Editing an antibody Fv against an archaeal MoaD/ThiS family protein

The target is a MoaD/ThiS family protein from Candidatus Bathyarchaeota archaeon: MEIKVRYFTTLRELAQCVEEEFKLEDDICLEDLIEIIVSKYGDEARRYLYTDENQRIIDPSVRFLINGKDSKVIQGLKTKLKDGDTIAIIPPIGGG

The starting Fv, numbered sequentially along each chain: VH: QVQLVQSGAEVKKPGSSVKVSCKASGGSYILKEASWVRQAPGQGLEWMGGILIDAGLTNYAQKFQGRVTITADESSAYMELSSLRSEDTAVYYCATIDPRVFFNFFAYWGQGTLVTVSS VL: DIQMTQSPSTLSASVGDRVTITCRASQNIGRNLAWYQQKPGKAPNLLIYKATSLHTGVPSRFSGSGSGTEFTLTISSLQPDDLATYYCQQRLEDTTFGQGTKVEVK

Predicted starting complex, target first:
């Protein structure tokens, strides 16, 4: 499946792009996508997206929108991704 | 380093509006987000809202919803507060993150703008 | 919404004292907490980010600890320049500040 990821502020500066396409296996959840992004961009992305670098615990202050909808109102980090989904990674500006 | 320079002090009558500006400067810095924080005399800091400029996404604190409007361009942010009351007398700060570091806390603050609401 | 409660509201200490300020969150915020220093007539300055990390240029006598709901700012040896009001701030979803702790010199 193909997934678009949109970056803002710090992640946009780190990735040096506004958005990026990923070709992924079927049956990938949001949590898996986040680790793929972290693996691609290294320790700086890990420090930004994870609360604890060693335990891969996602920072709860970072919001993930799936096709404009907050992932927390779907299945959170366990939300399964579909072909053509757009994921926006939003810094903590207080909602969205 | 980033510097945030705000517009000057204002004296307003109850029922009017005020618009405070905040200009980012310091080399080639481009403002990515901005928040507005006010402080009434002798009181603490109160977050009013913010804008994620990259997305054009705004968020307002509940108590200011409907009275505050936050806008921005690449170098400046603006906060407009309508239906002013004497309780809105405060220093208004703009604040932003440092996009070169990997956390989302206010590393840079403007000098503050005193808004006085009196008859 | 997440409420931040600081204690004490005011504290008086001598130069050289160890000063401890606490901040309690109404729910688990992980490490999404910052500490700010504000001197009279000035804008706040960032001291500590992510609960424990010292911001660039901040003296090493400042330290932060805690996670979850309980957080502490410590000044190991109070200096005259540390006379200020200190605020904690959460940024989990909304942004809220503690009510502030005014540090005075005896």
């Amino acid at each position: 499946m193909e997934i678009k990821v949109r970056y803002f502020t710090t992640l946009r500066e780190l990735a040096q792009c506004v958005e990026e396409e990923f070709k992924l296996e079927d049956d990938i959840c949001l949590e898996d996508l986040i680790e793929i992004i972290v693996s691609k961009y290294g320790d700086e992305a890990r420090r930004y997206l994870y609360t604890d670098e060693n335990q891969r615990i996602i920072d709860p202050s970072v919001r993930f929108l799936i096709n404009g909808k907050d992932s927390k109102v779907i299945q959170g980090l366990k939300t399964k991704l579909k072909d053509g989904d757009t994921i926006a990674i939003i810094p903590p500006i207080g909602g969205g | 380093q980033v510097q945030l320079v705000q517009s000057g002090a204002e004296v307003k009558k109850p029922g009017s509006s005020v618009k405070v500006s905040c200009k980012a400067s310091g080399g080639s810095y481009i403002l990515k987000e901005a928040s507005w924080v006010r402080q009434a005399p002798g009181q603490g800091l109160e977050w009013m809202g913010g804008i994620l400029i990259d997305a054009g996404l705004t968020n307002y604190a509940q108590k200011f919803q409907g009275r505050v409007t936050i806008t921005a361009d690449e170098s400046s942010a603006y906060m407009e507060l309508s239906s002013l009351r004497s309780e809105d007398t405060a220093v208004y700060y703009c604040a932003t993150i440092d996009p070169r570091v990997f956390f989302n806390f206010f590393a840079y603050w403007g000098q503050g703008t005193l808004v006085t609401v009196s008859s | 919404d997440i409420q931040m409660t600081q204690s004490p509201s005011t504290l008086s200490a001598s130069v050289g004292d160890r000063v401890t300020i606490t901040c309690r969150a109404s729910q688990n915020i992980g490490r999404n907490l910052a500490w700010y220093q504000q001197k009279p007539g000035k804008a706040p300055n960032l001291l500590i980010y992510k609960a424990t990390s010292l911001h660039t240029g901040v003296p090493s006598r400042f330290s932060g600890s805690g996670s979850g709901t309980e957080f502490t700012l410590t000044i190991s040896s109070l200096q005259p320049d540390d006379l200020a009001t200190y605020y904690c701030q959460q940024r989990l979803e909304d942004t809220t500040f503690g009510q502030g702790t005014k540090v005075e010199v005896k």

None of these binders has been made or tested; all structures and binding effects are computed.

The first mutant is heavy N104S, in CDR-H3, where Asn104 rests against target Pro92. It is predicted to diminish binding, so the starting design remains the current lead. The mutant cannot be placed reliably on the target, but serine may simply be too short to fill this spot.

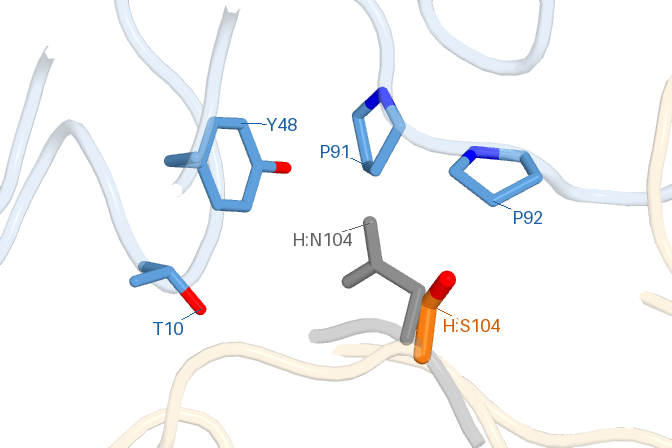
Heavy N104S near target Thr10, Tyr48 and Pro92, with the old side chain gray, the new one orange and target residues blue. Only one of the repeated predictions is pictured each time, with dashes for its possible hydrogen bonds; only those that persist from model to model count as bonds in the text.

Next comes heavy D54W/P99K. Asp54, in CDR-H2, forms a salt bridge with target Arg12 and a hydrogen bond to the target's Thr9 backbone, while Pro99, in CDR-H3, grazes target Thr10 and Glu13. Predicted affinity decreases, and both edits are dropped. No dependable pose emerges. Tryptophan cannot keep the salt bridge, although the lysine could share the blame.

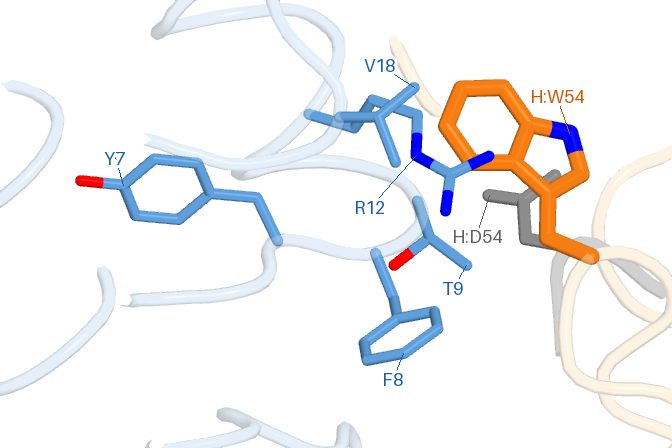
Heavy D54W, laid onto the earlier design's pose, beside target Phe8, Thr9 and Arg12.

Light N32R/L92I changes Asn32 in CDR-L1, which hydrogen-bonds to target Asp59 and Ser61, and Leu92 in CDR-L3, which lies against target Pro60 and Ser61. The pair is predicted to diminish binding and is set aside. Its placement is uncertain. Arginine might seem a natural partner for the target's aspartate, but it may be too long to replace asparagine's close hydrogen bonds.

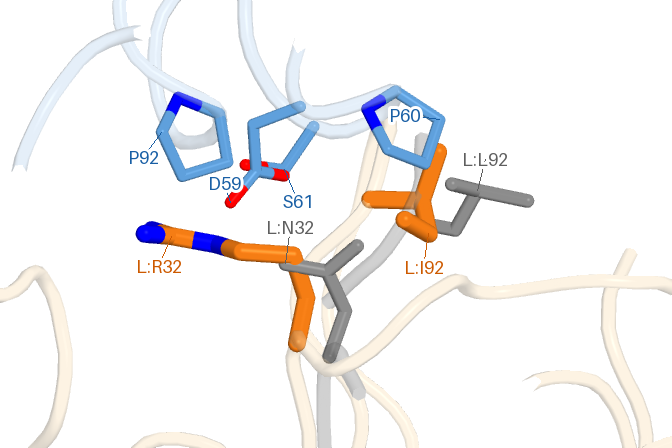
Light N32R/L92I with target Asp59, Pro60 and Ser61.

Heavy P99V, on its own, replaces the proline that only brushes target Thr10 and Glu13. Predicted affinity increases, making this the current lead. Val99 packs against target Thr9 and Glu13, and heavy Leu57 now reaches target Ile90. A small branched side chain probably fills the space better, and removing proline also frees the backbone NH.

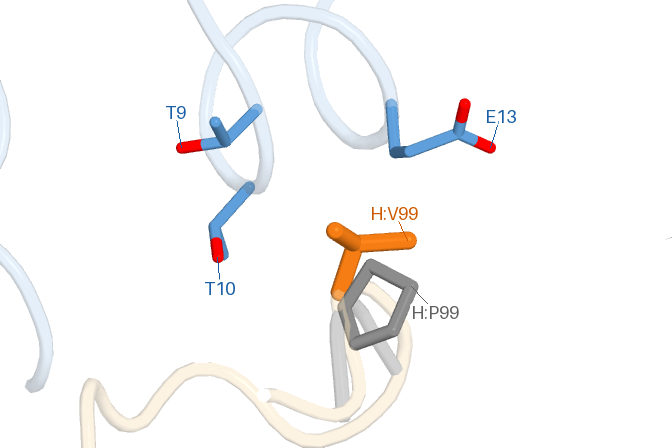
Heavy P99V with target Thr9, Thr10 and Glu13.

In heavy I51V/D54W, Ile51 has only marginal contact with target Ile93, whereas Asp54 packs against target Phe8 and Arg12 and pairs with the arginine's charge. Predicted affinity decreases sharply, and the current lead stays. There is no trustworthy pose to inspect. Both mutants containing Trp54 lose ground, which points to the missing salt bridge or the added bulk, though neither isolates that edit.

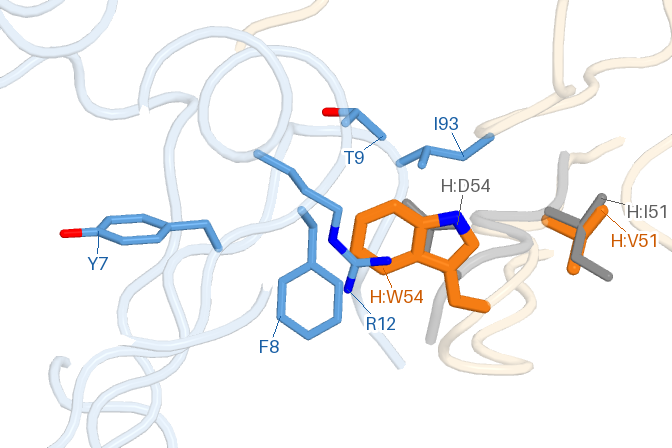
Heavy I51V/D54W, laid onto the earlier design's pose, near target Phe8, Arg12 and Ile93.

Heavy L57S/N59W/N104F alters Leu57, which sits on target Ile90, Asn59, which skims target Ile93, and Asn104, which lies against target Tyr48 and Pro92. This combination is predicted to diminish binding greatly and is discarded. The binding mode is unresolved. Giving up a hydrophobic contact while adding two large rings may be more than the interface can accommodate.

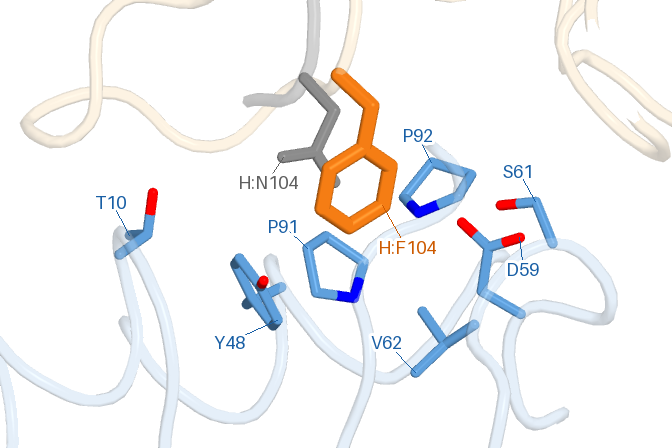
Heavy N104F with target Thr10, Tyr48, Pro91 and Pro92.

With heavy G50V/I97T, both original residues are at the fringe of the contact, Gly50 near target Ile93 and Ile97 near target Thr9 and Thr10. Predicted affinity is essentially unchanged, so neither edit is kept. Val50 packs on target Ile93, heavy Asn59 engages that residue too, and the heavy Val99 backbone bonds to target Thr10. However, Thr97 makes no lasting contact, and heavy Glu33, Asp54 and Leu57 lose packing. The gains and losses appear to cancel.

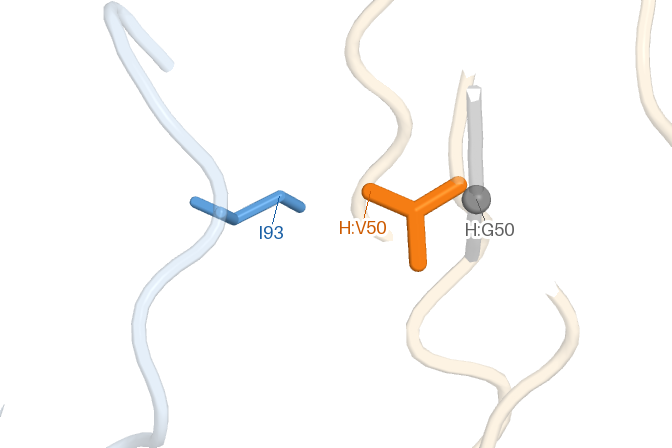
Heavy G50V beside target Ile93.

Light L92Y is a single edit at the leucine covering target Pro60 and Ser61. It is predicted to diminish binding, leaving the current lead in place. The modelled complex is too uncertain to show why, but an aromatic ring may be oversized for this patch.

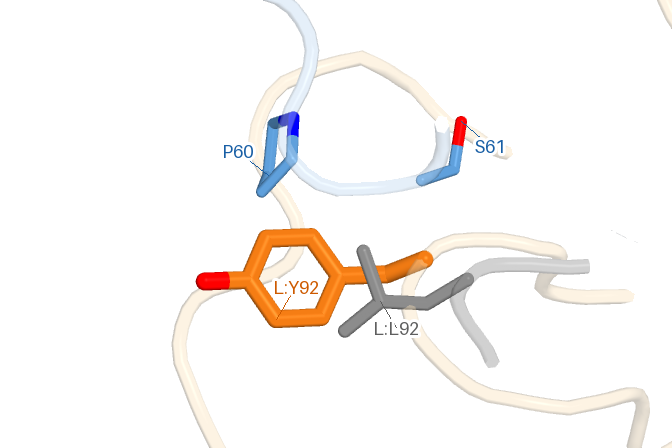
Light L92Y beside target Pro60 and Ser61.

Heavy L52I/N104M involves Leu52, nestled among target Ile90, Pro91 and Ile93, and Asn104, still against target Tyr48 and Pro92. Predicted affinity decreases, and the pair is not retained. It settles into no convincing pose. Isoleucine branches closer to the backbone and might fit the hydrophobic patch less well, while methionine removes a compact polar group; either could matter.

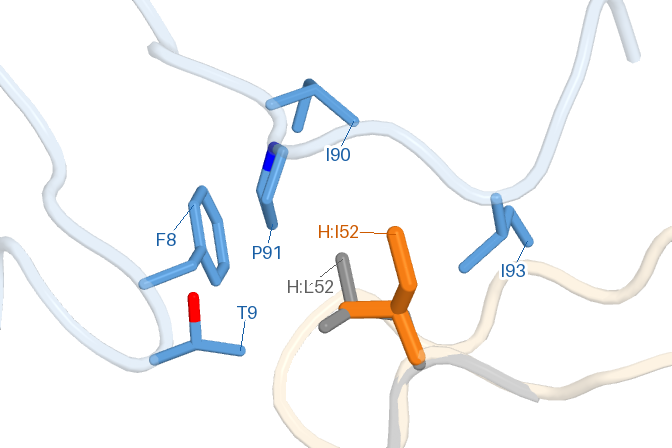
Heavy L52I with target Phe8, Ile90, Pro91 and Ile93.

Heavy N59L swaps the asparagine at the edge of target Ile93 for a nonpolar residue of similar size. The predicted effect on binding is negligible, and the edit is left out. Leu59 is just as peripheral. Heavy Trp47 picks up target Gly94, but heavy Glu33 and Leu57 lose their packing, so extra hydrophobicity here seems to buy little.

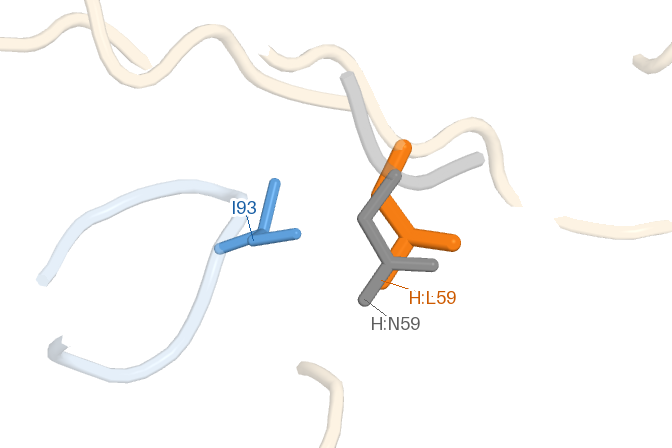
Heavy N59L near target Ile93.

The next mutant combines heavy R100H/F102Y with light L92V. Arg100 has no stable contact, Phe102 lies across target Thr10, Leu14 and Glu44, and Leu92 covers target Pro60 and Ser61. Together they are predicted to boost binding, and all three enter the current lead. Tyr102 keeps the ring's packing and adds a hydrogen bond to target Glu44, while His100 just reaches target Glu13. Val92 stays on target Pro60, and its backbone bonds to target Arg63. The new polar contacts may help, but no single edit can be credited.

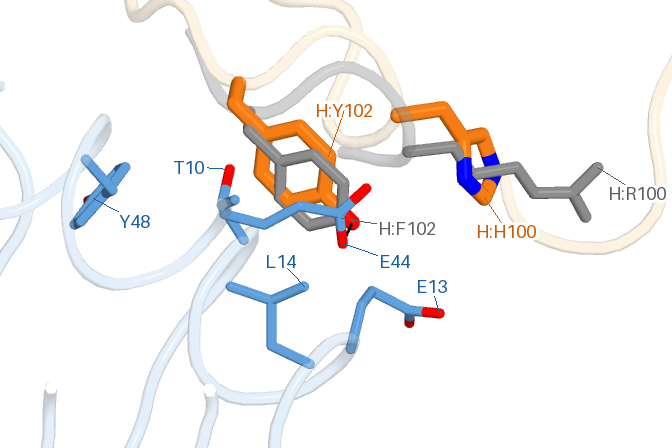
Heavy R100H/F102Y with target Thr10, Glu13, Leu14 and Glu44.

Heavy F103S/N104D is tried with light L33V. Of the old residues, only Asn104 holds a steady contact, against target Pro92. Predicted affinity increases, and this becomes the current lead. Asp104 hydrogen-bonds to target Thr10 and Tyr48 while packing on the tyrosine and Pro92. Ser103 grazes target Thr10, and Val33 stays out of contact. Heavy His100 now bonds to target Glu13, though heavy Tyr102 loses its bond to target Glu44. A carboxylate of asparagine's size, accepting hydrogen bonds from the target's hydroxyls, is a plausible explanation, but the other edits may contribute.

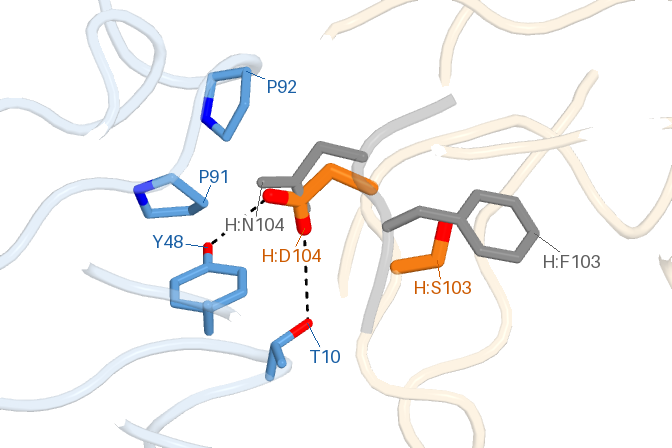
Heavy F103S/N104D with target Thr10, Tyr48 and Pro92.

Heavy H100M/Y102M plus light V92Y replaces the histidine bonded to target Glu13, the tyrosine spanning target Thr10, Glu13, Leu14 and Glu44, and the valine on target Pro60. Predicted affinity decreases substantially, so none is adopted. Met100 hardly reaches target Glu13, and heavy Asp104 loses its bond to target Thr10. Met102 and Tyr92 still touch the target, but contact alone need not mean a good fit. The lost hydrogen bonds and the missing ring at heavy 102 are likely costs, and light Tyr92 was already unfavorable alone.

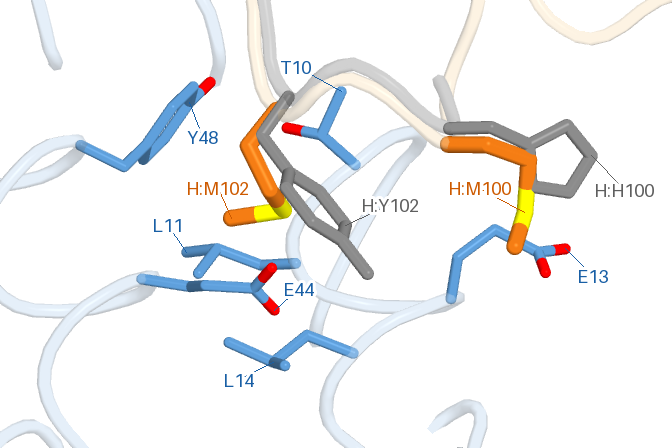
Heavy H100M/Y102M with target Thr10, Glu13, Leu14, Glu44 and Tyr48.

Heavy K32D is paired with light G30A, both in the first CDR of their chains. Lys32 sits close to the likewise positive target Arg12, and Gly30 makes glancing contact with target Thr51. The mutant is predicted to boost binding and takes over as the current lead. Asp32 packs on target Thr9, Ala30 meets target Thr51 and Pro60, and light Arg31 bonds to the target's Thr51 backbone. Relief of charge repulsion and the added methyl group could both contribute.

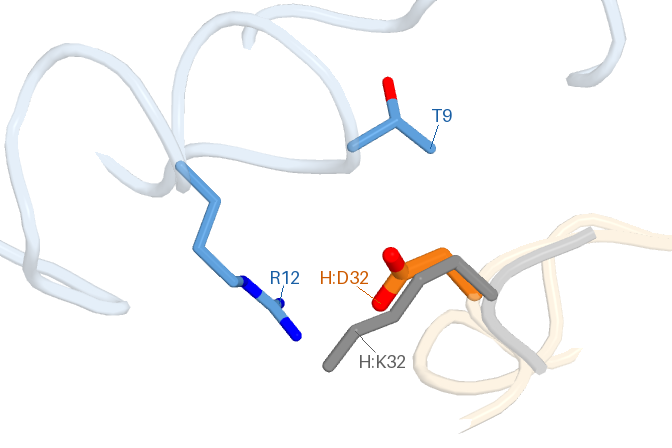
Heavy K32D near target Thr9 and Arg12.

Heavy D32E with light H55Y lengthens the acid resting on target Thr9 and replaces a CDR-L2 histidine that has no steady contact. Again predicted affinity increases, and both edits join the current lead. Glu32 keeps the packing and adds a hydrogen bond to the target's Thr9 backbone, presumably thanks to its longer reach. Tyr55 remains off the interface, so the contacts do not explain any part it plays.

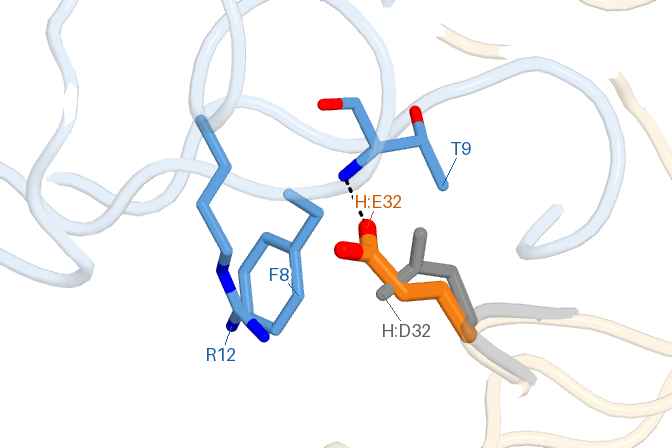
Heavy D32E with target Phe8, Thr9 and Arg12.

Heavy Y102F removes the hydroxyl from the ring lying over target Thr10, Glu13, Leu14 and Glu44. Predicted affinity holds about level, and the current lead keeps its tyrosine. Phe102 touches the same residues, suggesting that the ring does the work in this setting and the hydroxyl is dispensable.

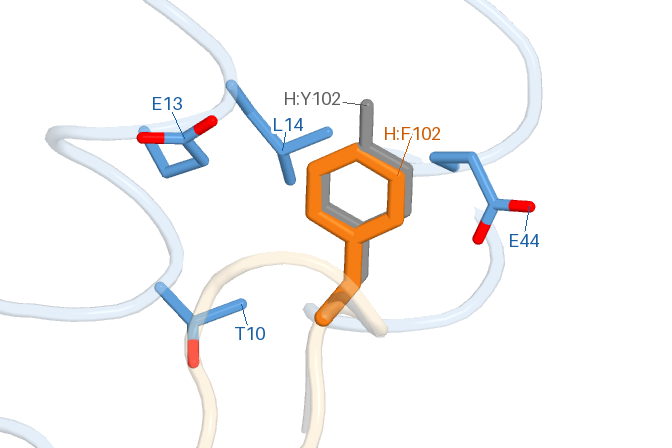
Heavy Y102F with target Thr10, Glu13, Leu14 and Glu44.

Heavy Y102I/D104P with light R31E changes that same ring, the aspartate now bonded to target Thr9, Thr10 and Tyr48, and the arginine bonded to the target's Thr51 backbone. These edits are predicted to diminish binding and are not carried forward. Ile102 touches target Leu14, Glu44 and Tyr48 but misses Thr10 and Glu13. Pro104 keeps only target Pro92, and Glu31 loses contact. The vanished hydrogen bonds and altered packing probably add up.

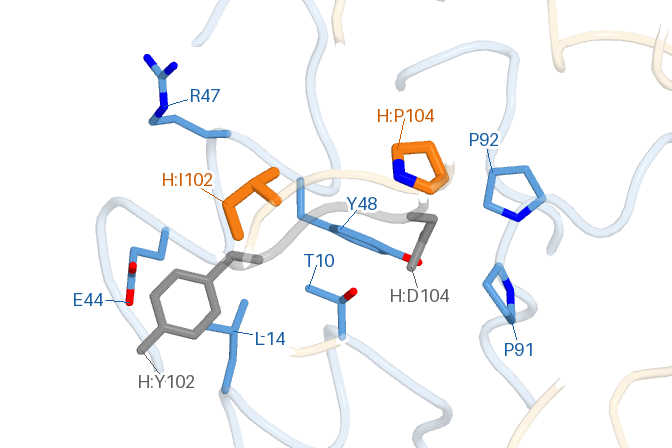
Heavy Y102I/D104P with target Thr10, Leu14, Glu44, Tyr48 and Pro92.

The best design overall carries heavy K32E/P99V/R100H/F102Y/F103S/N104D and light G30A/L33V/H55Y/L92V. Its modelled interface is confident, and its predicted binding is far better than that of the starting Fv.

Its sequence is: VH: QVQLVQSGAEVKKPGSSVKVSCKASGGSYILEEASWVRQAPGQGLEWMGGILIDAGLTNYAQKFQGRVTITADESSAYMELSSLRSEDTAVYYCATIDVHVYSDFFAYWGQGTLVTVSS VL: DIQMTQSPSTLSASVGDRVTITCRASQNIARNVAWYQQKPGKAPNLLIYKATSLYTGVPSRFSGSGSGTEFTLTISSLQPDDLATYYCQQRVEDTTFGQGTKVEVK

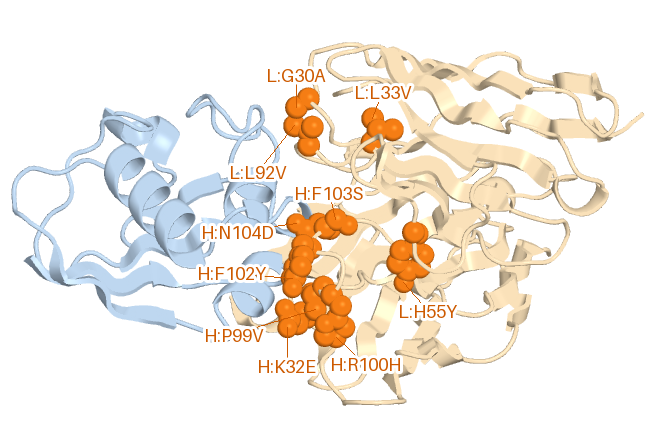
The final complex, with the target pale blue, the binder pale orange and side chains that differ from the start as orange spheres.

Around the target's Thr9 to Leu14 stretch, the predictions favor a closely fitted CDR-H3: valine at heavy 99, histidine at heavy 100 for target Glu13, and an aromatic ring at heavy 102 over target Leu14 and Glu44. Heavy 104 does best with aspartate, a compact acceptor for the target's threonines and Tyr48. Near target Arg12, they favor acids, with heavy Asp54 making the salt bridge and heavy Glu32 reaching the target's Thr9 backbone.

The target's Phe8, Ile90, Pro91 and Ile93 form a hydrophobic patch suited to heavy Leu52, supported by heavy Ala55 and Leu57. On the light chain, the predictions favor small nonpolar residues at 30 and 92 against target Pro60, Asn32 and Lys50 facing target Asp59, and Arg31 at the target's Thr51 backbone.

They disfavor serine at heavy 104 and tyrosine at light 92. With less certainty, since these edits came in groups, they also argue against a positive charge at heavy 32, tryptophan at heavy 54, nonpolar residues at heavy 104 and losing the ring at heavy 102.